# Fitting a nanobody to a STAS/SEC14 domain

A nonpolar protein surface offers few charges or hydrogen bonds to steer a partner, so recognition depends largely on matching shapes and excluding water. The site considered here, on a STAS/SEC14 domain-containing protein from Bacteria candidate phyla, poses this problem with its many aliphatic and aromatic side chains. The binder is a 121-residue nanobody. All structures and effects on binding are computed predictions, not laboratory measurements.

Target: MPGSSVITYKGKRIVFNDFADATTEEIIATIKQAEELIRTQPPESVYIITDTSGNSMYNKEVAAAFKEFVAGNKPYVKMSVVIGLDRIKKVLYDAVILFSKRKNLITMNTLEEAKEFLAKQP

Starting nanobody: QVQLVESGGGLVQAGDSLRLSCAASGLTFSDYIMGWFRQAPGREREFVASITSTDKTRYGTDSVKGRFAISRDNAKNTMYLQMNSLKPEDTAVYYCAAFNLRGFLNLELYWGQGTQVTVSS

Numbering is sequential along each chain, with no antibody scheme applied. Initially, the binder's framework, CDR1 and CDR2 meet the target helix running from Arg87 to Phe99, while CDR3 also reaches toward target Phe19, Thr50, Phe66 and Val82. Every substitution is in the binder, and each variant is made from the incumbent, the best design so far.

## Leu101Tyr and Leu105Phe

The predicted outcome of Leu101Tyr with Leu105Phe is a loss of engagement. In the incumbent's CDR3, Leu101 rests on target Tyr93 and Val96, and Leu105 sits among target Phe19, Thr50, Thr52, Phe66 and Val82. Aromatic rings may crowd these spaces, but the variant has no reliable pose to confirm this.

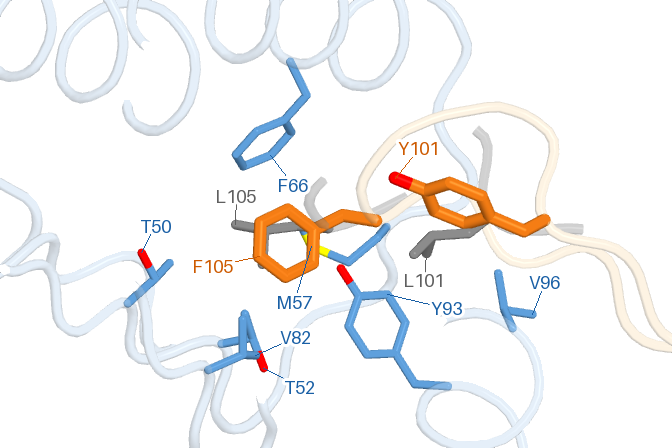
Leu101Tyr and Leu105Phe near target Phe66, Val82, Tyr93 and Val96, with old side chains gray, new ones orange and target residues blue. Throughout, dashed lines are the polar contacts of just the one model drawn; the discussion ignores those that don't recur across predictions.

## Phe104Ile and Leu107Phe

In predicted binding, the Phe104Ile, Leu107Phe variant is improved and becomes the incumbent. Phe104 lies against target Thr50, Val70, Val82 and Leu105, whereas isoleucine only grazes its neighbours. Phe107 trades contact with target Leu92 and a backbone hydrogen bond to Met57 for packing on Lys89. These changes hardly explain the gain, which may arise elsewhere: binder Arg58 now hydrogen-bonds to the backbone of target Val91, and binder Phe99 reaches target Tyr93.

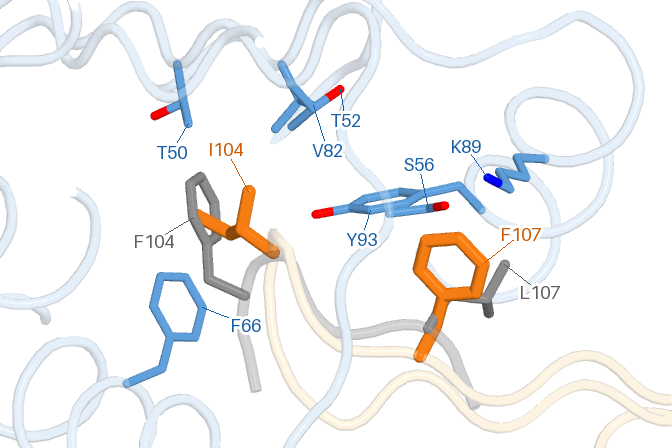
Phe104Ile and Leu107Phe beside target Thr50, Val82, Lys89 and Tyr93.

## Thr52Ser, Gly103Glu and Asn106Ile

As a result of Thr52Ser, Gly103Glu and Asn106Ile, predicted affinity increases, and all three are carried forward. Ser52 in CDR2 preserves the contact with target Phe99. Glu103 supplies a side chain that meets target Val70, and Ile106 leaves target Tyr58 for Val62, Ala63 and Phe66. Covering more nonpolar surface plausibly helps, though no single substitution can be credited.

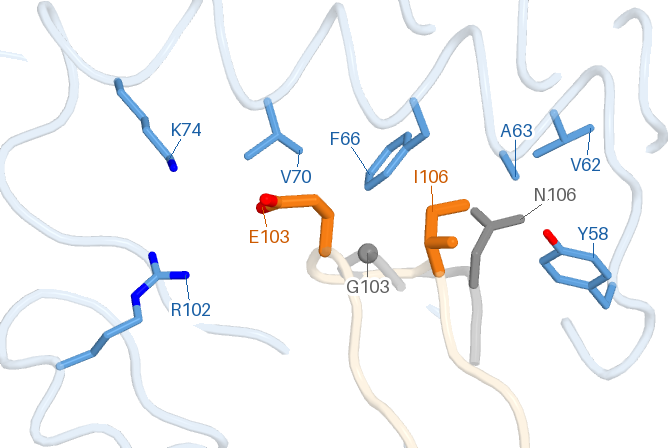
Asn106Ile and Gly103Glu with target Tyr58, Val62, Ala63, Phe66 and Val70.

## Lys56Tyr and Phe99Leu

The binder bearing Lys56Tyr and Phe99Leu is predicted to underperform the incumbent. Tyr56 in CDR2 removes a positive charge near target Lys101 and moves from target Phe99 to Leu98. In CDR3, Phe99 spans target Leu92, Tyr93 and Val96, but leucine keeps only Leu92. Poorer coverage of the helix may outweigh any relief of repulsion.

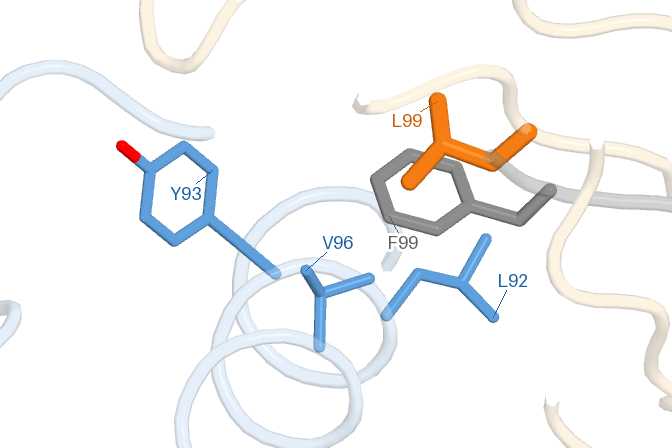
Phe99Leu facing target Leu92, Tyr93 and Val96.

## Phe107Leu and Leu109Pro

For modelled engagement, Phe107Leu with Leu109Pro brings a large loss. The incumbent's Phe107 contacts target Lys89, and its Leu109 contacts target Leu92; the variant cannot be placed with confidence. Since the starting design accommodates Leu107, suspicion falls on proline, which restricts the backbone and lacks an amide hydrogen.

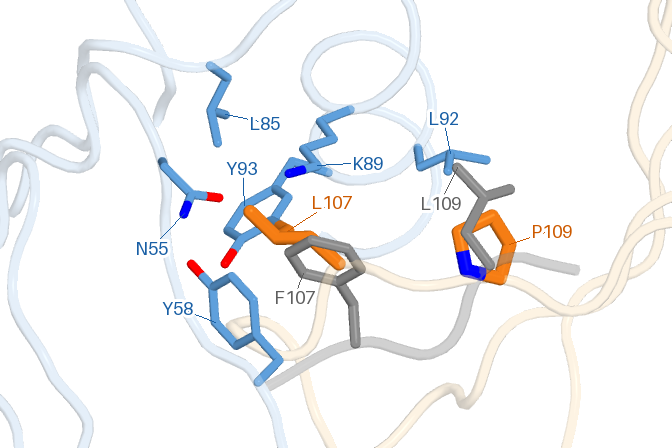
Phe107Leu and Leu109Pro near target Tyr58, Lys89 and Leu92.

## Ile104Phe and Leu105Ser

The Ile104Phe, Leu105Ser variant has improved predicted binding and takes over as incumbent. The pose shifts. Where Ile104 meets target Val70, the restored phenylalanine settles among target Phe19, Ile31, Ala34, Phe66, Phe69 and Asn73. Ser105 gives up leucine's contacts with target Phe19, Thr52 and Phe66, touches Thr50, and takes over from residue 104 a backbone hydrogen bond to target Tyr93. The small serine probably lets the neighbouring ring enter a pocket it does not occupy in the starting design.

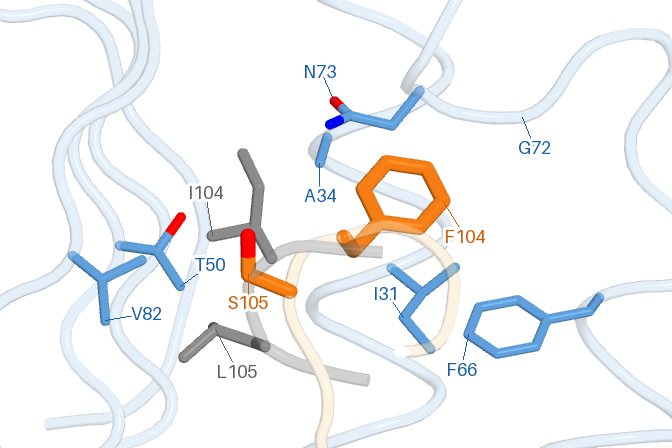
Ile104Phe and Leu105Ser with target Ile31, Ala34, Thr50, Phe66 and Asn73, the old binder overlaid on the new pose.

## Ile33Val, Leu101Phe and Leu109Ile

With Ile33Val, Leu101Phe and Leu109Ile, predicted affinity decreases sharply. All three original residues lie on the target helix: Ile33 of CDR1 on Val96 and Phe99, Leu101 on Tyr93 and Val96, and Leu109 on Leu92. The replacements remain nonpolar but differ in length, bulk or branching, so shape may matter. No dependable pose emerges to locate the problem.

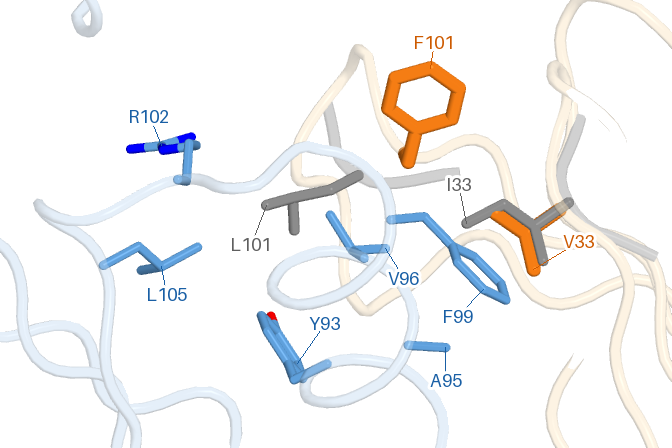
Leu101Phe and Ile33Val near target Tyr93, Val96 and Phe99, the variant overlaid on the earlier design's pose.

## Phe99Leu and Glu108Asp

The binder carrying Phe99Leu and Glu108Asp falls far behind the incumbent in the prediction. Binder Phe99 covers target Leu92 and Ala95, and Glu108 leans on target Tyr58. Both replacements are smaller and might leave gaps, although the variant's placement is too uncertain to tell.

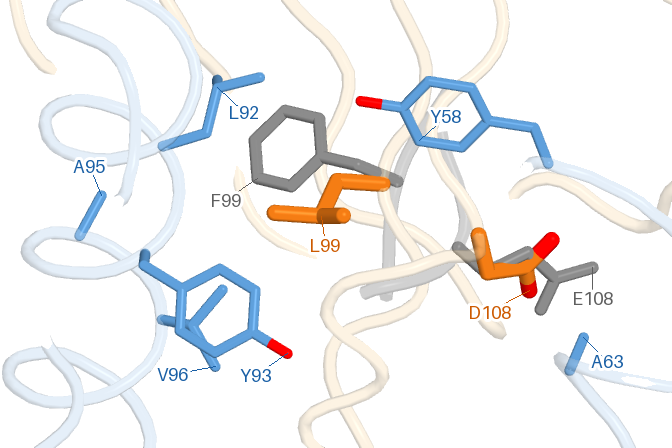
Phe99Leu and Glu108Asp beside target Tyr58, Leu92 and Ala95.

## Phe99Leu, Leu101Met and Glu103Tyr

The computed outcome of Phe99Leu, Leu101Met and Glu103Tyr is a large loss. Leu99 exchanges target Ala95 for Tyr93, while Met101 keeps only target Val96. Tyr103 leaves target Phe66 to pack against and hydrogen-bond with Lys67. In the shifted pose, binder Phe104 loses target Phe19 and Ile31, suggesting that the new polar contact does not repay a less well-filled pocket.

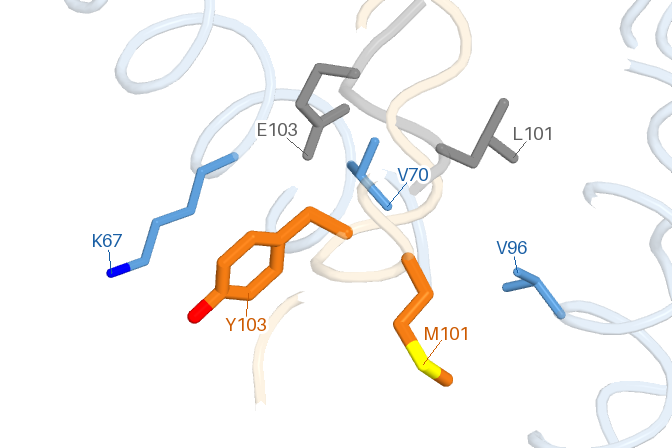
Glu103Tyr and Leu101Met with target Lys67, Val70 and Val96, the old binder overlaid on the new pose.

## Phe99Leu and Ile106Phe

In modelled binding, the Phe99Leu, Ile106Phe variant is severely impaired. Leu99 again swaps target Ala95 for Tyr93. Ile106 fits against target Phe19 and Tyr58, whereas the larger phenylalanine moves to Thr52, Leu85 and Tyr93. The pose shifts, separating binder Leu101 from target Tyr93 and binder Arg102 from target Tyr58. Phe99Leu recurs in four losing variants, which implicates it without isolating it.

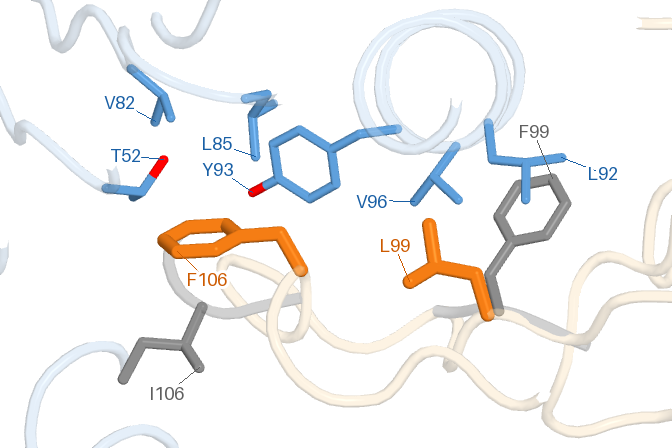
Ile106Phe and Phe99Leu near target Thr52, Leu85, Leu92 and Tyr93, the old binder overlaid on the new pose.

## Thr28Ile, Phe99Tyr and Phe107Leu

Following Thr28Ile, Phe99Tyr and Phe107Leu, expected affinity increases, giving a new incumbent. Position 28 in CDR1 has no persistent target contact before or after. Tyr99 retains an aromatic ring on target Leu92 and Ala95 and adds Val96. Leu107 keeps target Leu92 and Tyr93, releases Val96, and gains Met57 and a backbone-to-backbone hydrogen bond with Tyr58. The two CDR3 residues appear to share the surface more effectively, though their contributions cannot be separated.

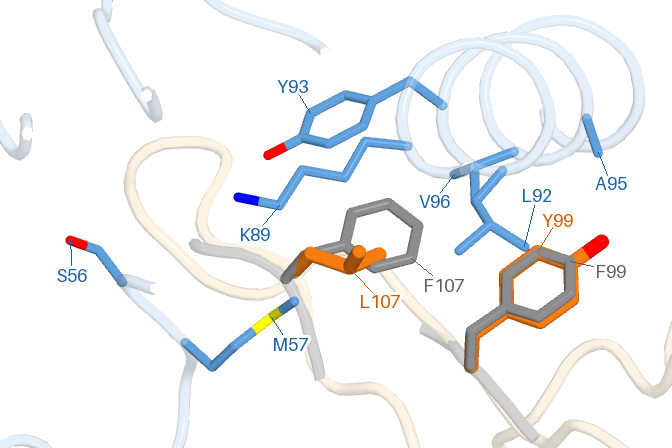
Phe107Leu and Phe99Tyr against target Met57, Leu92, Tyr93, Ala95 and Val96.

## Ile33Leu, Lys56Arg and Arg58Leu

The binder with Ile33Leu, Lys56Arg and Arg58Leu is predicted to underperform the incumbent by a wide margin. All three positions keep target Phe99; Leu33 adds target Leu92, and Leu58 in CDR2 adds target Ala95 and Leu98. Yet binder Tyr99 loses target Ala95, binder Phe104 loses target Phe19, and binder Glu103 loses its hydrogen bond to the backbone of target Asn73. Local gains seem to come at CDR3's expense.

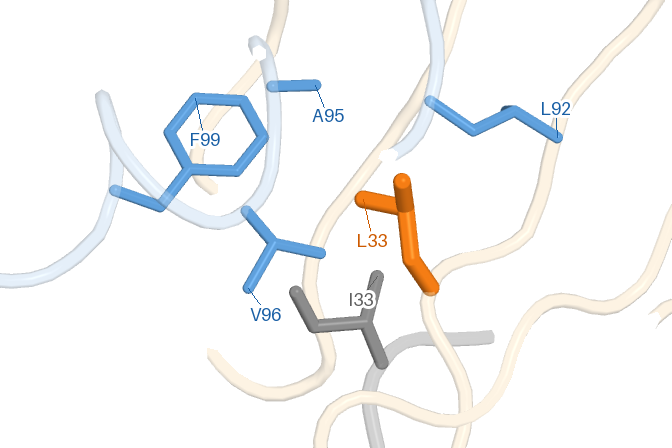
Ile33Leu beside target Leu92, Ala95, Val96 and Phe99.

## Ile51Met and Arg58Lys

Ile51Met with Arg58Lys produces a large loss in predicted engagement. CDR2 position 51 only brushes target Phe99 in either form. Lys58 conserves the charge but lacks arginine's flat guanidinium group, and its contact with that ring becomes marginal. Binder Glu103 and Leu107 also lose their hydrogen bonds to the target backbone, distant effects that the local contacts do not explain.

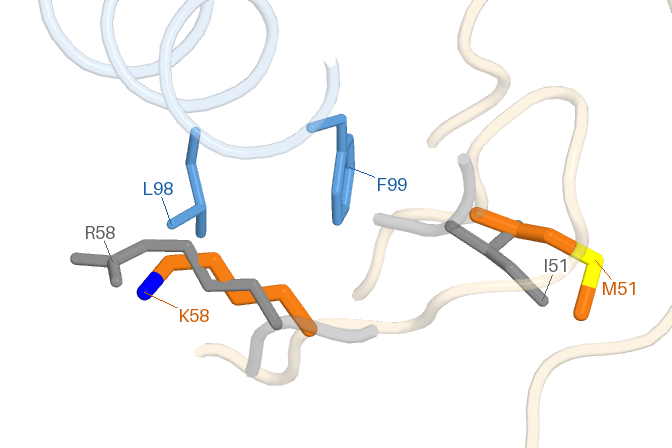
Arg58Lys and Ile51Met next to target Leu98 and Phe99.

## Tyr99Arg and Phe104Tyr

Predicted binding of the Tyr99Arg, Phe104Tyr variant is heavily impaired. The nanobody adopts a different pose: Arg99 abandons the helix for the target's N-terminus, and Tyr104 leaves the pocket for target Ala29, Lys32, Gln33 and Glu36. Burying a charge or a hydroxyl without a polar partner is costly, so either substitution could be responsible.

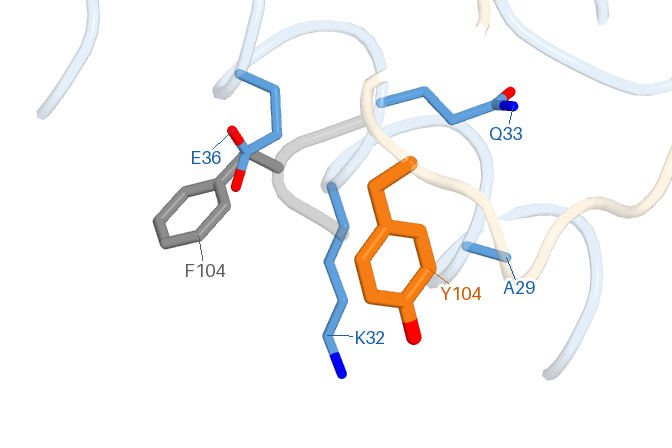
Phe104Tyr with target Ala29, Lys32, Gln33 and Glu36, the old binder overlaid on the new pose.

## Ser105Ile and Leu109Phe

As a result of Ser105Ile and Leu109Phe, computed affinity drops steeply. Ile105 keeps the backbone hydrogen bond to target Tyr93 and adds Phe66, while Phe109 keeps target Leu92 but loses Met57. The pose shifts, and binder Phe104 parts from target Phe19 and Ile31. This fits the inference that bulk at 105 hinders the adjacent ring.

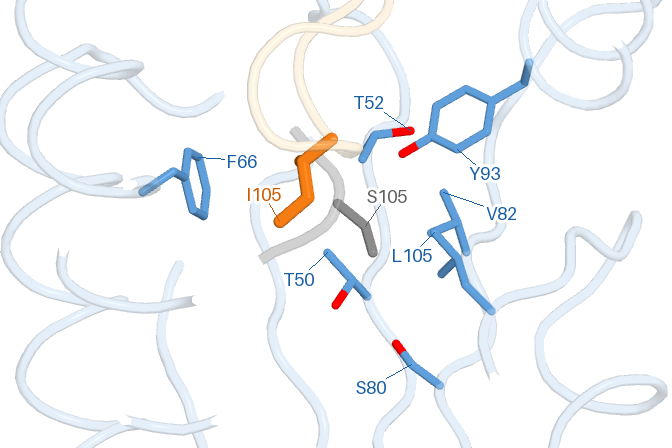
Ser105Ile among target Thr50, Phe66, Val82 and Tyr93.

## Thr57Ala, Arg58Gln and Leu107Gly

The binder bearing Thr57Ala, Arg58Gln and Leu107Gly is expected to perform far below the incumbent. In CDR2, Ala57 loses a faint contact with target Phe99, while Gln58 keeps that residue and adds Leu98. Gly107 forfeits target Met57, Leu92, Tyr93 and the hydrogen bond to Tyr58, probably leaving a void and a looser loop. In the shifted pose, a new salt bridge from binder Glu103 to target Arg102 apparently fails to compensate.

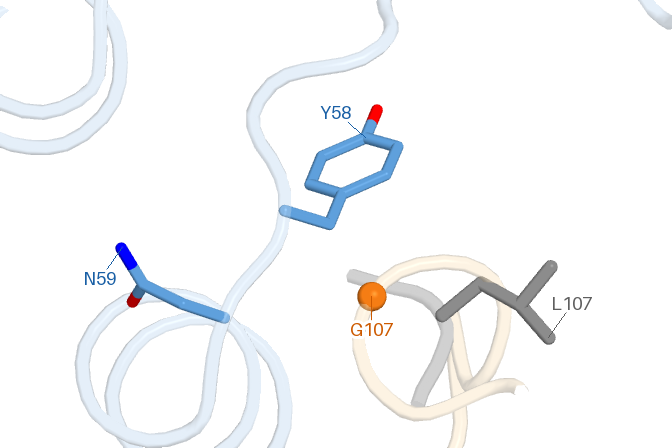
Leu107Gly near target Tyr58 and Asn59, the old binder overlaid on the new pose.

## What the target asks of a binder

The best design is the incumbent established by Thr28Ile, Phe99Tyr and Phe107Leu. Its modelled interface is confident, and it is predicted to bind far better than the start. Its net substitutions are Thr28Ile, Thr52Ser, Phe99Tyr, Gly103Glu, Leu105Ser and Asn106Ile.

Final nanobody: QVQLVESGGGLVQAGDSLRLSCAASGLIFSDYIMGWFRQAPGREREFVASISSTDKTRYGTDSVKGRFAISRDNAKNTMYLQMNSLKPEDTAVYYCAAYNLREFSILELYWGQGTQVTVSS

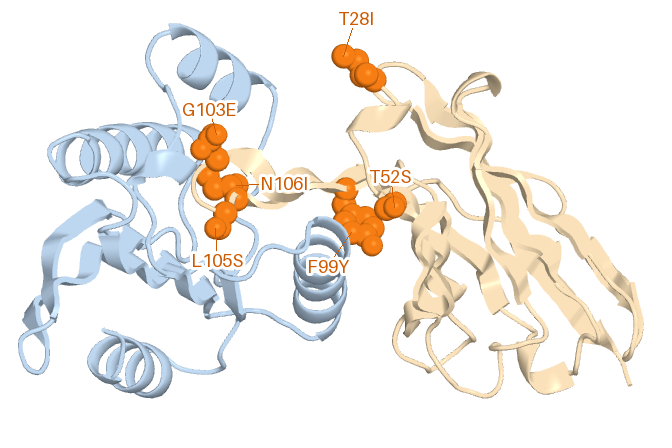
The final complex, with the target pale blue, the binder pale orange and side chains that differ from the start as orange spheres.

The predictions favor close nonpolar coverage of the target helix from Ile88 to Phe99. Binder Phe37, Phe47 and Trp111 cover its beginning. An aromatic ring at binder position 99 and leucines at 101, 107 and 109 cover the middle, while binder Ile33, Ser52, Lys56 and Arg58 surround target Phe99.

They also favor binder Phe104 in the pocket lined by target Phe19, Ile31, Ala34, Phe66 and Val70, followed by a small residue at 105 and isoleucine at 106. Hydrogen bonds link binder Glu103, Ser105 and Leu107 to target Asn73, Tyr93 and Tyr58, respectively.

Because substitutions come in groups, the cautions are provisional. The predictions argue against leucine or arginine at binder position 99, tyrosine at 104, renewed bulk at 105, phenylalanine at 106, glycine at 107, and replacing Arg58, Leu101 or Leu109. Above all, they disfavor extra local contacts that unseat CDR3.